Target, the bacterial RNA-binding protein KhpA: MSTKALLEYLVSQLVDNPDEVEVTEFESKKQDTILELRVAEADTGKVIGKGGRIAQALRTVVKAAALKNGERVSVEIV

Starting design, a 93-residue minibinder: QRIAKKIIKKLFEKSKKKLKKNPDLYELAKTILEQAKKADSNITLVLLFAALFVVLNTVGADTLKEAKKYLKKAFSKKEQKFALKTINMFLAI

Co-folded model of the target and the binder:
């Protein structure tokens, strides 16, 4: 299992269009991992949440998993 | 939501000594507590509870059996299933 798979699962439970959830993994020069998250336009608000609080919580869960795994990960919502 | 926030705070305070042994995890646990104070939805609180459990389990402060007990006190059956699936995915990493 990976942090990419964790993010895919979490977001799929929050949105109305789970089939449109796309997580793309990139590596930075310093071997940091960037998870680029795309959702249906109608679902953007469900992922960000009021005051950005759902997005913040998603990033926190992913960061907790990454720290256990010895990984540095960031989430970008596009 | 009030019960979930109290449980998150209680778990943080109970485990503070073990958390302080790992500064990165201690800072993350503090971030979780601050987000929980501001949370305005059960979805946010479920995510934060799962994150806190992951941090506490990593430092040896809490177990899956105890997590299930707290989930029953604070969350609906649907929310419990979501949190447990999230935790189990983490444990498989």
């Amino acid at each position: 299992m990976s942090t990419k798979a964790l993010l895919e699962y979490l977001v799929s439970q929050l949105v109305d269009n789970p089939d449109e959830v796309e997580v793309t993994e990139f590596e930075s020069k310093k071997q940091d991992t960037i998870l680029e998250l795309r959702v249906a336009e109608a679902d953007t608000g469900k992922v960000i949440g009021k005051g950005g609080r759902i997005a913040q919580a998603l990033r926190t869960v992913v960061k907790a998993a990454a720290l256990k795994n010895g990984e540095r990960v960031s989430v970008e919502i596009v | 939501q009030r019960i979930a926030k109290k449980i998150i705070k209680k778990l943080f305070e109970k485990s503070k000594k073990k958390l302080k042994k790992n500064p990165d995890l201690y800072e993350l646990a503090k971030t979780i507590l601050e987000q929980a104070k501001k949370a305005d939805s059960n979805i946010t609180l479920v995510l934060l509870f799962a994150a806190l459990f992951v941090v506490l389990n990593t430092v040896g402060a809490d177990t899956l059996k105890e997590a299930k007990k707290y989930l029953k006190k604070a969350f609906s059956k649907k929310e419990q299933k979501f949190a447990l699936k999230t935790i189990n995915m983490f444990l498989a990493i």

The site lay mainly on two helical stretches of KhpA, T3 to L14 and R53 to N69. Target residues L6, L10, A57, L58, V61, A64 and A65 formed a nonpolar surface, bordered by polar groups such as R53, Q56, K63 and K68. Binder helix 3 lay over the middle of this surface, helix 2 ran along the target from R53 to L67, and helix 5 covered the target's N-terminal side. All structures and effects on binding described here were computed, not measured. Each mutant was made from and compared with the working design, meaning the best variant up to that point.

The T58D/F82H mutant was flagged for lower predicted affinity. In binder helix 5, F82 had rested against target Y9, L10 and Q13. Histidine kept Q13 and hydrogen-bonded to Y9 but gave up the nonpolar L10, while binder L47 lost target V61. Binder position 58 only grazed target K68 as either threonine or aspartate. The cost could not be assigned to one mutation.

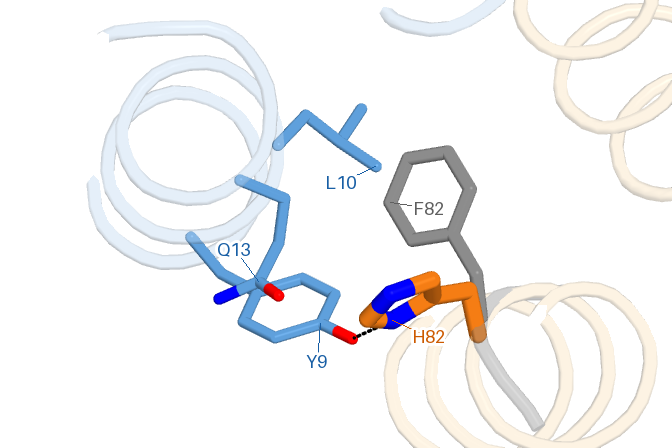
F82H beside target Y9, L10 and Q13, with the old side chain in gray, the new one in orange and target residues in blue. Only one of the repeated predictions is pictured each time, with dashes for its possible hydrogen bonds; only those that persist from model to model count as bonds in the text.

With Q35K, the binder was predicted to rank below the working design. Q35, in binder helix 2, had lain against target Q56 and hydrogen-bonded to target T60. Lysine bonded to Q56 instead and left T60, suggesting that a neutral amide fitted this polar edge better than a longer, charged side chain.

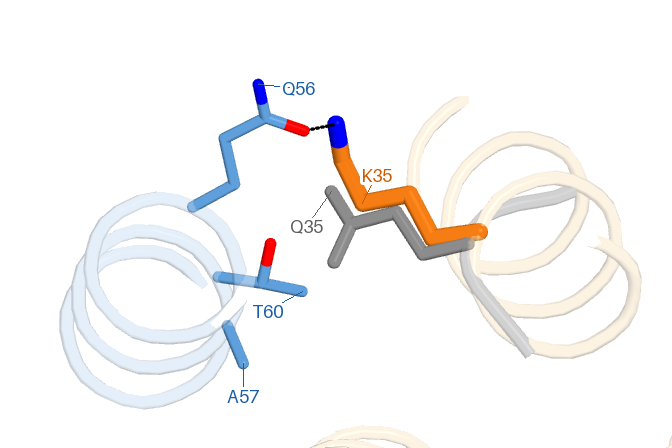
Q35K with target Q56, A57 and T60.

F82L left the binder about as potent as the working design in modelled binding, and was not kept. Leucine retained target Y9 and Q13 but not L10, while binder T86 gained target L6 and binder T58 gained target K68. Binder L47 again lost target V61, so that loss alone did not appear to impose a penalty.

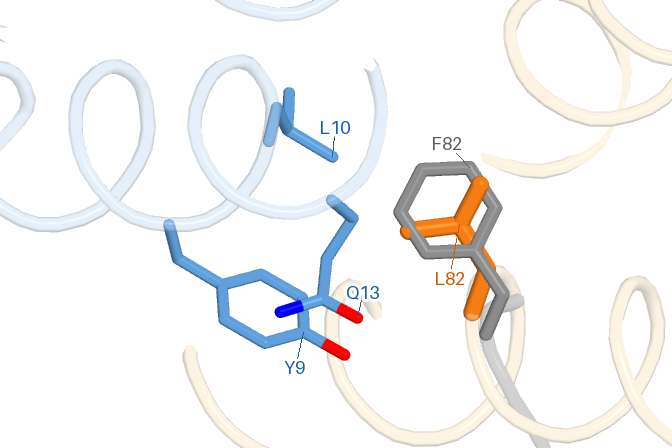
F82L with target Y9, L10 and Q13.

F82R/L91Q lowered predicted binding. Arginine at binder position 82 merely brushed target Y9 and Q13 and missed L10, and binder L47 parted from target V61. Position 91, also in binder helix 5, stayed at the fringe of target K68. Replacing a well-seated ring with a charged group was a plausible cause, although it was not tested alone.

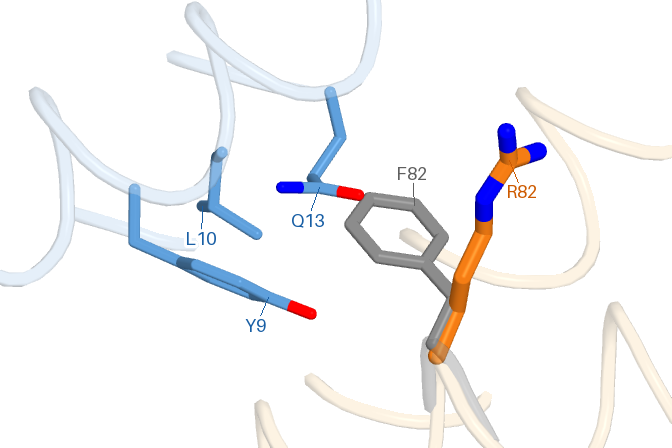
F82R with target Y9, L10 and Q13.

For I32Y/M89L, the computed consequence for complex formation was a loss. Y32 in binder helix 2 still met target T60, and L89 in helix 5 still met target M1, L6 and Y9. Binder F90 gained a backbone hydrogen bond to target K68, while binder L47 lost target V61. With both mutated positions keeping their partners, the contacts did not explain the decline.

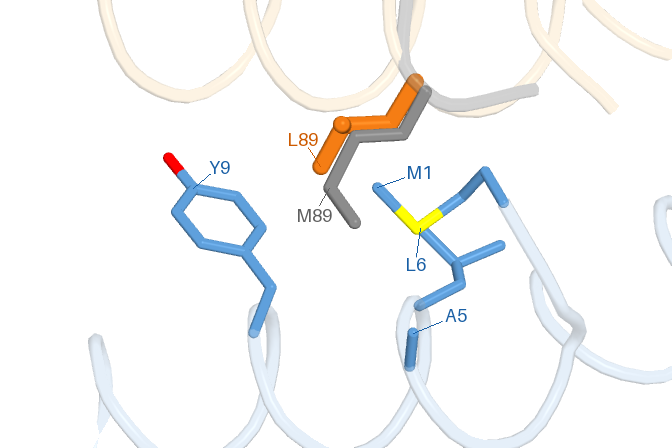
M89L with target M1, A5, L6 and Y9.

The L48M/K85R mutant registered a large fall in predicted affinity. Binder L48 in helix 3 had rested on target A57, and K85 in helix 5 on target Y9, but neither replacement held a stable contact. The binder shifted, bringing its I43 against target R53 and its V46 against target A57 and L58. Target R53 lost its salt bridge with binder D40 and its backbone hydrogen bond with binder K38. One or both longer side chains may have been incompatible with the original seating.

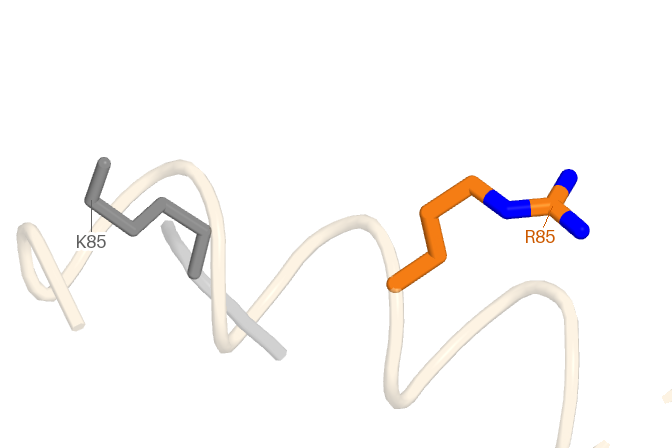
K85R, with the old binder superimposed on the new pose and no target residue near enough to draw.

With A51F/F90W, the binder was expected to rank far below the working design. In binder helix 3, A51 had touched target V61, and phenylalanine reached target L10 and A57 as well. In helix 5, W90 kept target A65 but exchanged A64 for K68, to which it also made a backbone hydrogen bond. The added contacts brought no net benefit, perhaps because the larger rings crowded closely apposed helices.

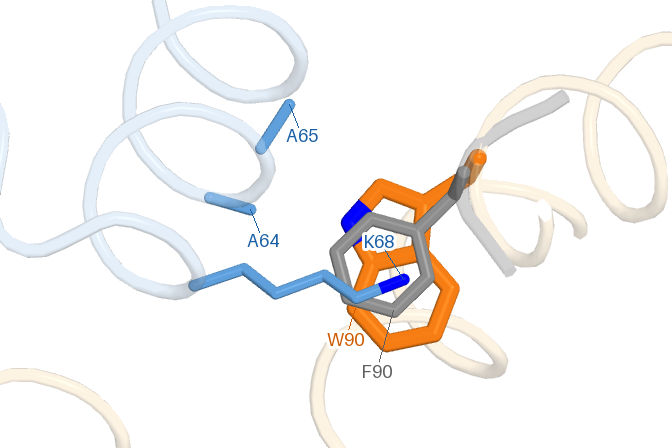
F90W with target A64, A65 and K68.

L25M/T31E was predicted to render the binder more potent at binding KhpA, and this mutant became the working design. Both positions lay in binder helix 2. M25 leaned on target L67 as leucine had, while E31 stayed at the margin of target T60 and came near K63. Binder Q35 gained a hydrogen bond to the backbone of target A57. Attraction between glutamate and lysine may have helped settle the helix, but neither mutation was isolated.

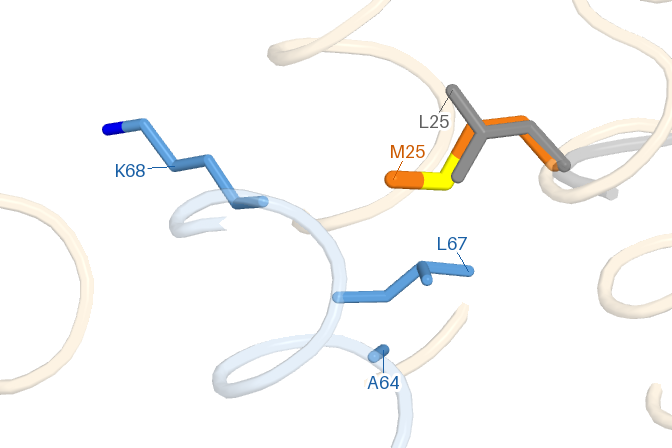
L25M with target A64, L67 and K68.

Here M25H kept predicted binding steady, and methionine was retained. Histidine preserved the contact with target L67. Elsewhere, binder F90 traded target K68 for L6, V61 and A64, and binder M89 lost target A5. Position 25 seemed to accept quite different side chains that could lie against the target leucine.

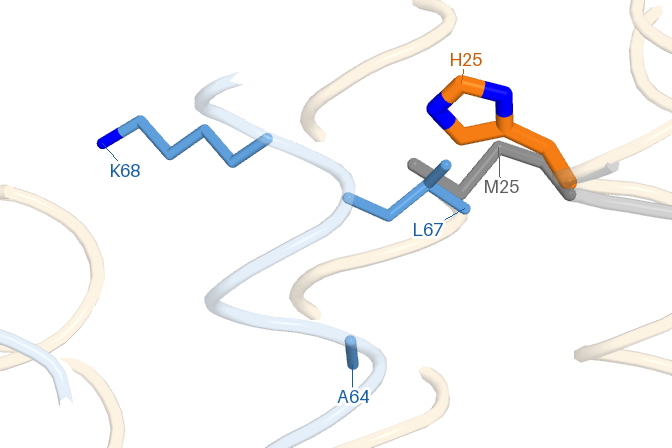
M25H with target A64, L67 and K68.

L28V made no appreciable difference to modelled complex formation. L28, in binder helix 2, had contacted target K63 and A64, whereas the shorter valine reached only K63. The contact with A64 therefore appeared dispensable, though the working design kept leucine.

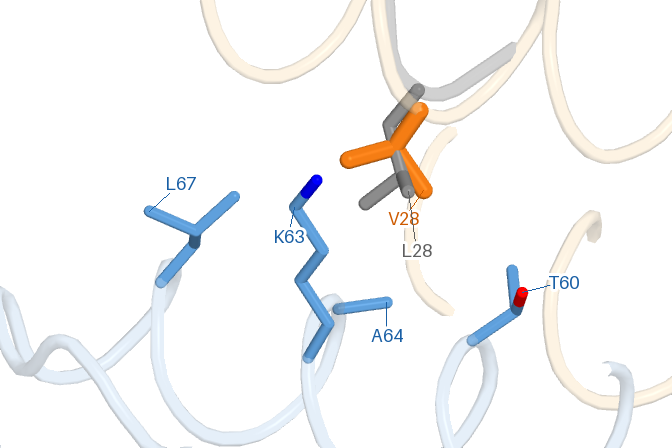
L28V with target T60, K63, A64 and L67.

The L28P/L47G mutant was flagged for sharply lower predicted affinity. Binder L47 in helix 3 had covered target A57, L58 and V61, and glycine made no lasting contact. P28 left target K63 and A64 and only skimmed T60, while binder A51 and V54 lost target T60 and A64, respectively. Uncovering the nonpolar center was probably costly, but proline and glycine both also tend to destabilize helices, so either could have contributed.

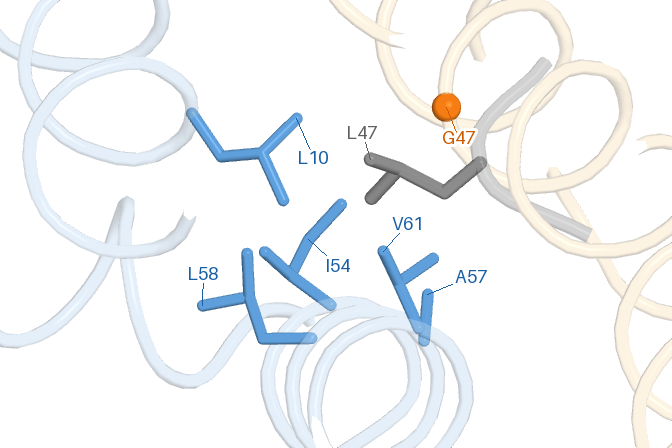
L47G with target L10, I54, A57, L58 and V61.

With F82L, now on the L25M/T31E background, the binder was predicted to rank alongside the working design. Leucine reached target Y9, L10 and Q13, just as phenylalanine did. Binder T86 again gained target L6, and binder L47 lost target V61. F82 was retained, but the agreement between backgrounds suggested that nonpolar bulk mattered more here than aromaticity.

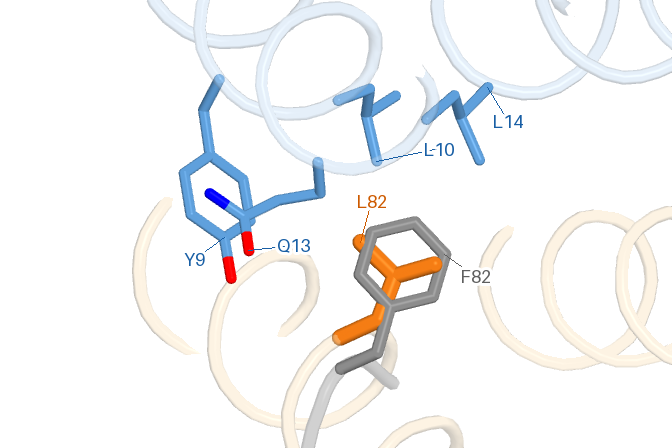
F82L with target Y9, L10, Q13 and L14.

L48I was expected to leave the binder about equally potent at binding KhpA, and was not carried forward. Isoleucine rested on target A57 as leucine had, although binder L47 lost target V61. A branched side chain of the same size apparently served as well against the small target alanine.

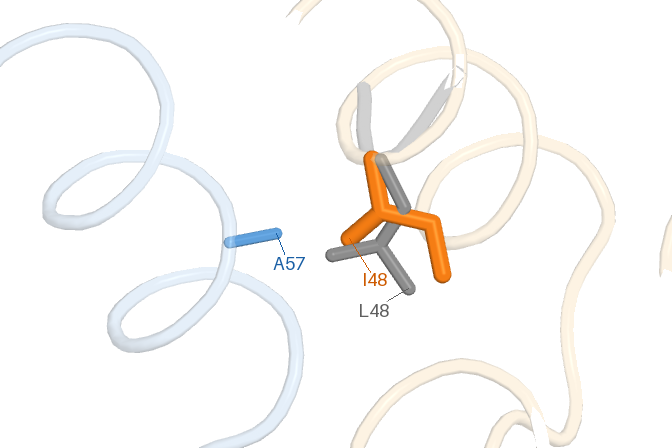
L48I with target A57.

Here A39Y lowered computed binding. Alanine, in the binder loop between helices 2 and 3, had scarcely reached target R53. Tyrosine lay against R53 and hydrogen-bonded to target Q56, but binder D40 lost its salt bridge with R53, and binder Q35 lost its bond to the target A57 backbone. The ring seemed to displace polar interactions worth more than those it supplied.

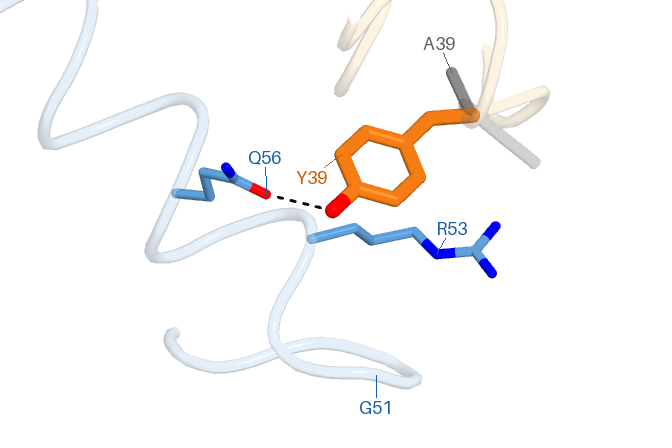
A39Y with target G51, R53 and Q56.

For F90M, the predicted consequence for complex formation was a large gain, and the mutation joined L25M/T31E in the working design. F90 in binder helix 5 had contacted target A65 and K68, whereas methionine settled among target L6, V61, A64 and A65. Binder A92 gained target M1, and binder I93 gained target T3 and L6, although binder V54 and M89 lost target A64 and A5, respectively. The flexible, unbranched side chain probably fitted the nonpolar space between the target helices better than a rigid ring, letting the binder's C-terminus draw closer.

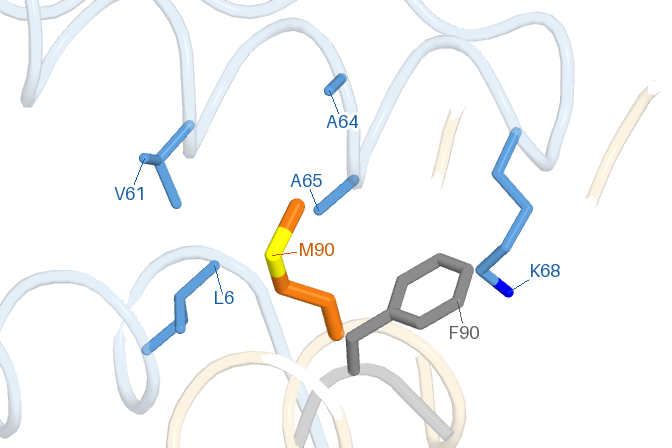
F90M with target L6, V61, A64, A65 and K68.

The L28Q/D40N mutant registered essentially flat predicted affinity and was set aside. Binder Q28 gave up target A64 but hydrogen-bonded to K63 and lay against both K63 and L67. In the binder loop, neutral N40 lost the salt bridge and only grazed target K50 and R53. Binder M25 gained target K68, and binder A51 lost target T60. Either gains offset losses or the salt bridge mattered little by itself.

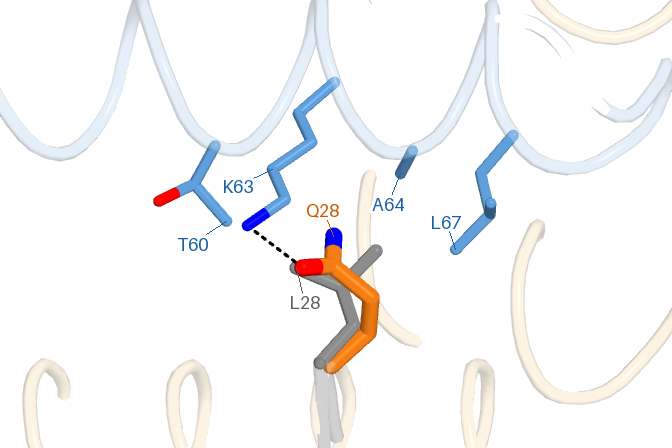
L28Q with target T60, K63, A64 and L67.

With L91P/I93V, the binder was predicted to rank far below the working design. The binder's terminal I93 had covered target M1, S2, T3 and L6 and made a backbone hydrogen bond to N69, whereas valine only brushed K68. P91 met target A65, K68 and N69, where leucine had hardly engaged. Farther away, binder K38 lost its bond to target R53, and binder I43 lost target L14 and I54. Proline may have distorted the end of helix 5, though its effect could not be separated from the shortening of residue 93.

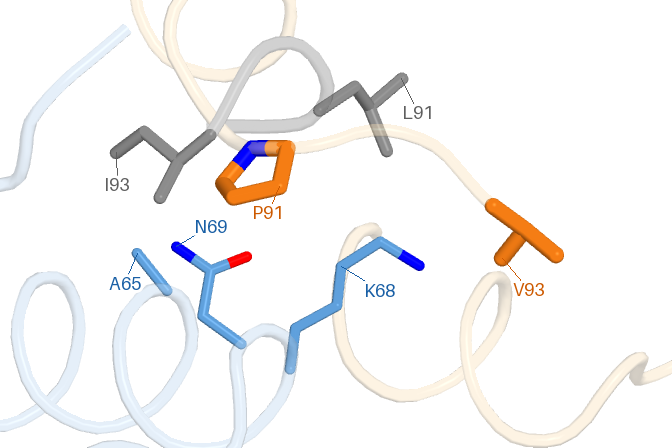
L91P/I93V with target A65, K68 and N69, the old binder superimposed on the new pose.

A51H/L91E rendered the binder much less potent in modelled binding. Binder H51 kept alanine's contacts with target T60 and V61 and added A64, while E91 turned a glancing contact with target K68 into a backbone hydrogen bond. In helix 2, however, binder D24 and M25 lost target L67, and binder I32 lost target T60. Bulk at position 51 may have wedged that helix away, consistent with the A51F mutant, although each carried a second mutation.

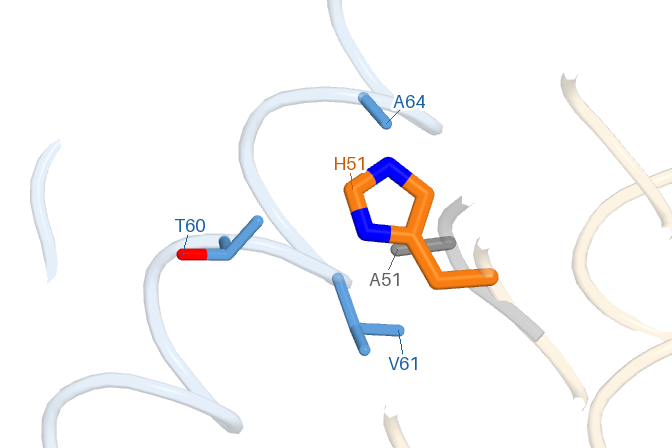
A51H with target T60, V61 and A64.

Here V54R/A92Y held predicted binding steady and was not adopted. In binder helix 3, V54 had only skirted target A64 and K68. Arginine rested on A64 but brought its positive charge close to that of K68. Binder Y92 met target M1 as alanine had, binder M89 gained target A5, and binder K38 lost its bond to target R53. The added packing may have balanced the repulsion and the lost bond.

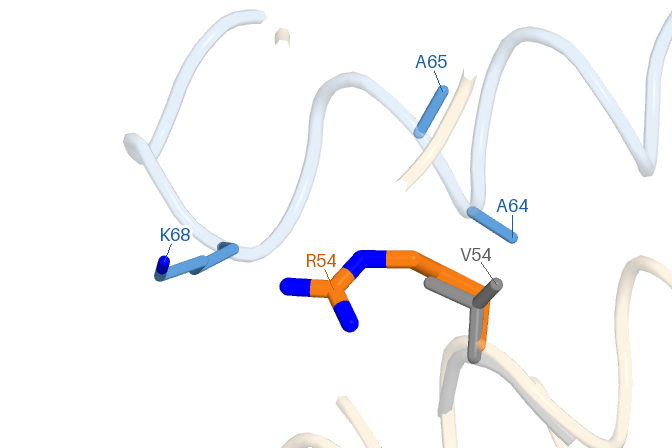
V54R with target A64, A65 and K68.

The best design overall carried L25M/T31E/F90M. It was predicted to bind far better than the starting design, and its confidently modelled interface included a salt bridge between binder E31 and target K63.

Final sequence: QRIAKKIIKKLFEKSKKKLKKNPDMYELAKEILEQAKKADSNITLVLLFAALFVVLNTVGADTLKEAKKYLKKAFSKKEQKFALKTINMMLAI

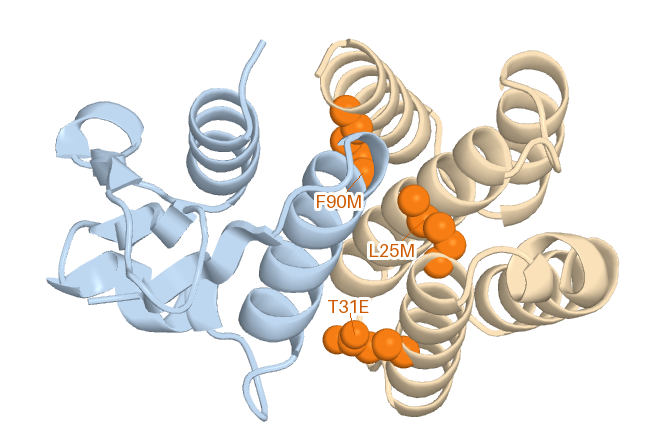
The whole final complex, with the target in pale blue, the binder in pale orange and side chains that differ from the start as orange spheres.

Taken together, the predictions favored a closely fitted nonpolar center over added bulk. The clearest preference was for methionine at binder position 90, facing target L6, V61, A64 and A65. Paired mutations suggested, less directly, keeping binder L47 over target A57, L58 and V61, a small residue at binder position 51, and binder I93 against the target's N-terminus. Binder position 82 accepted phenylalanine or leucine, and position 48 leucine or isoleucine.

At the polar edge, the predictions favored binder Q35 beside target Q56 and T60 and alanine over tyrosine at binder position 39. They were also compatible with acidic residues facing target K63 and R53, though neither was shown to be essential. Binder positions 25, 28, 54 and 92 tolerated some variety. The changes to avoid, judging from mutants with weaker predicted binding, were rings at 51, tryptophan at 90, polar or charged residues at 82, lysine at 35, the L48M/K85R and I32Y/M89L pairs, and proline or glycine within the contacting helices.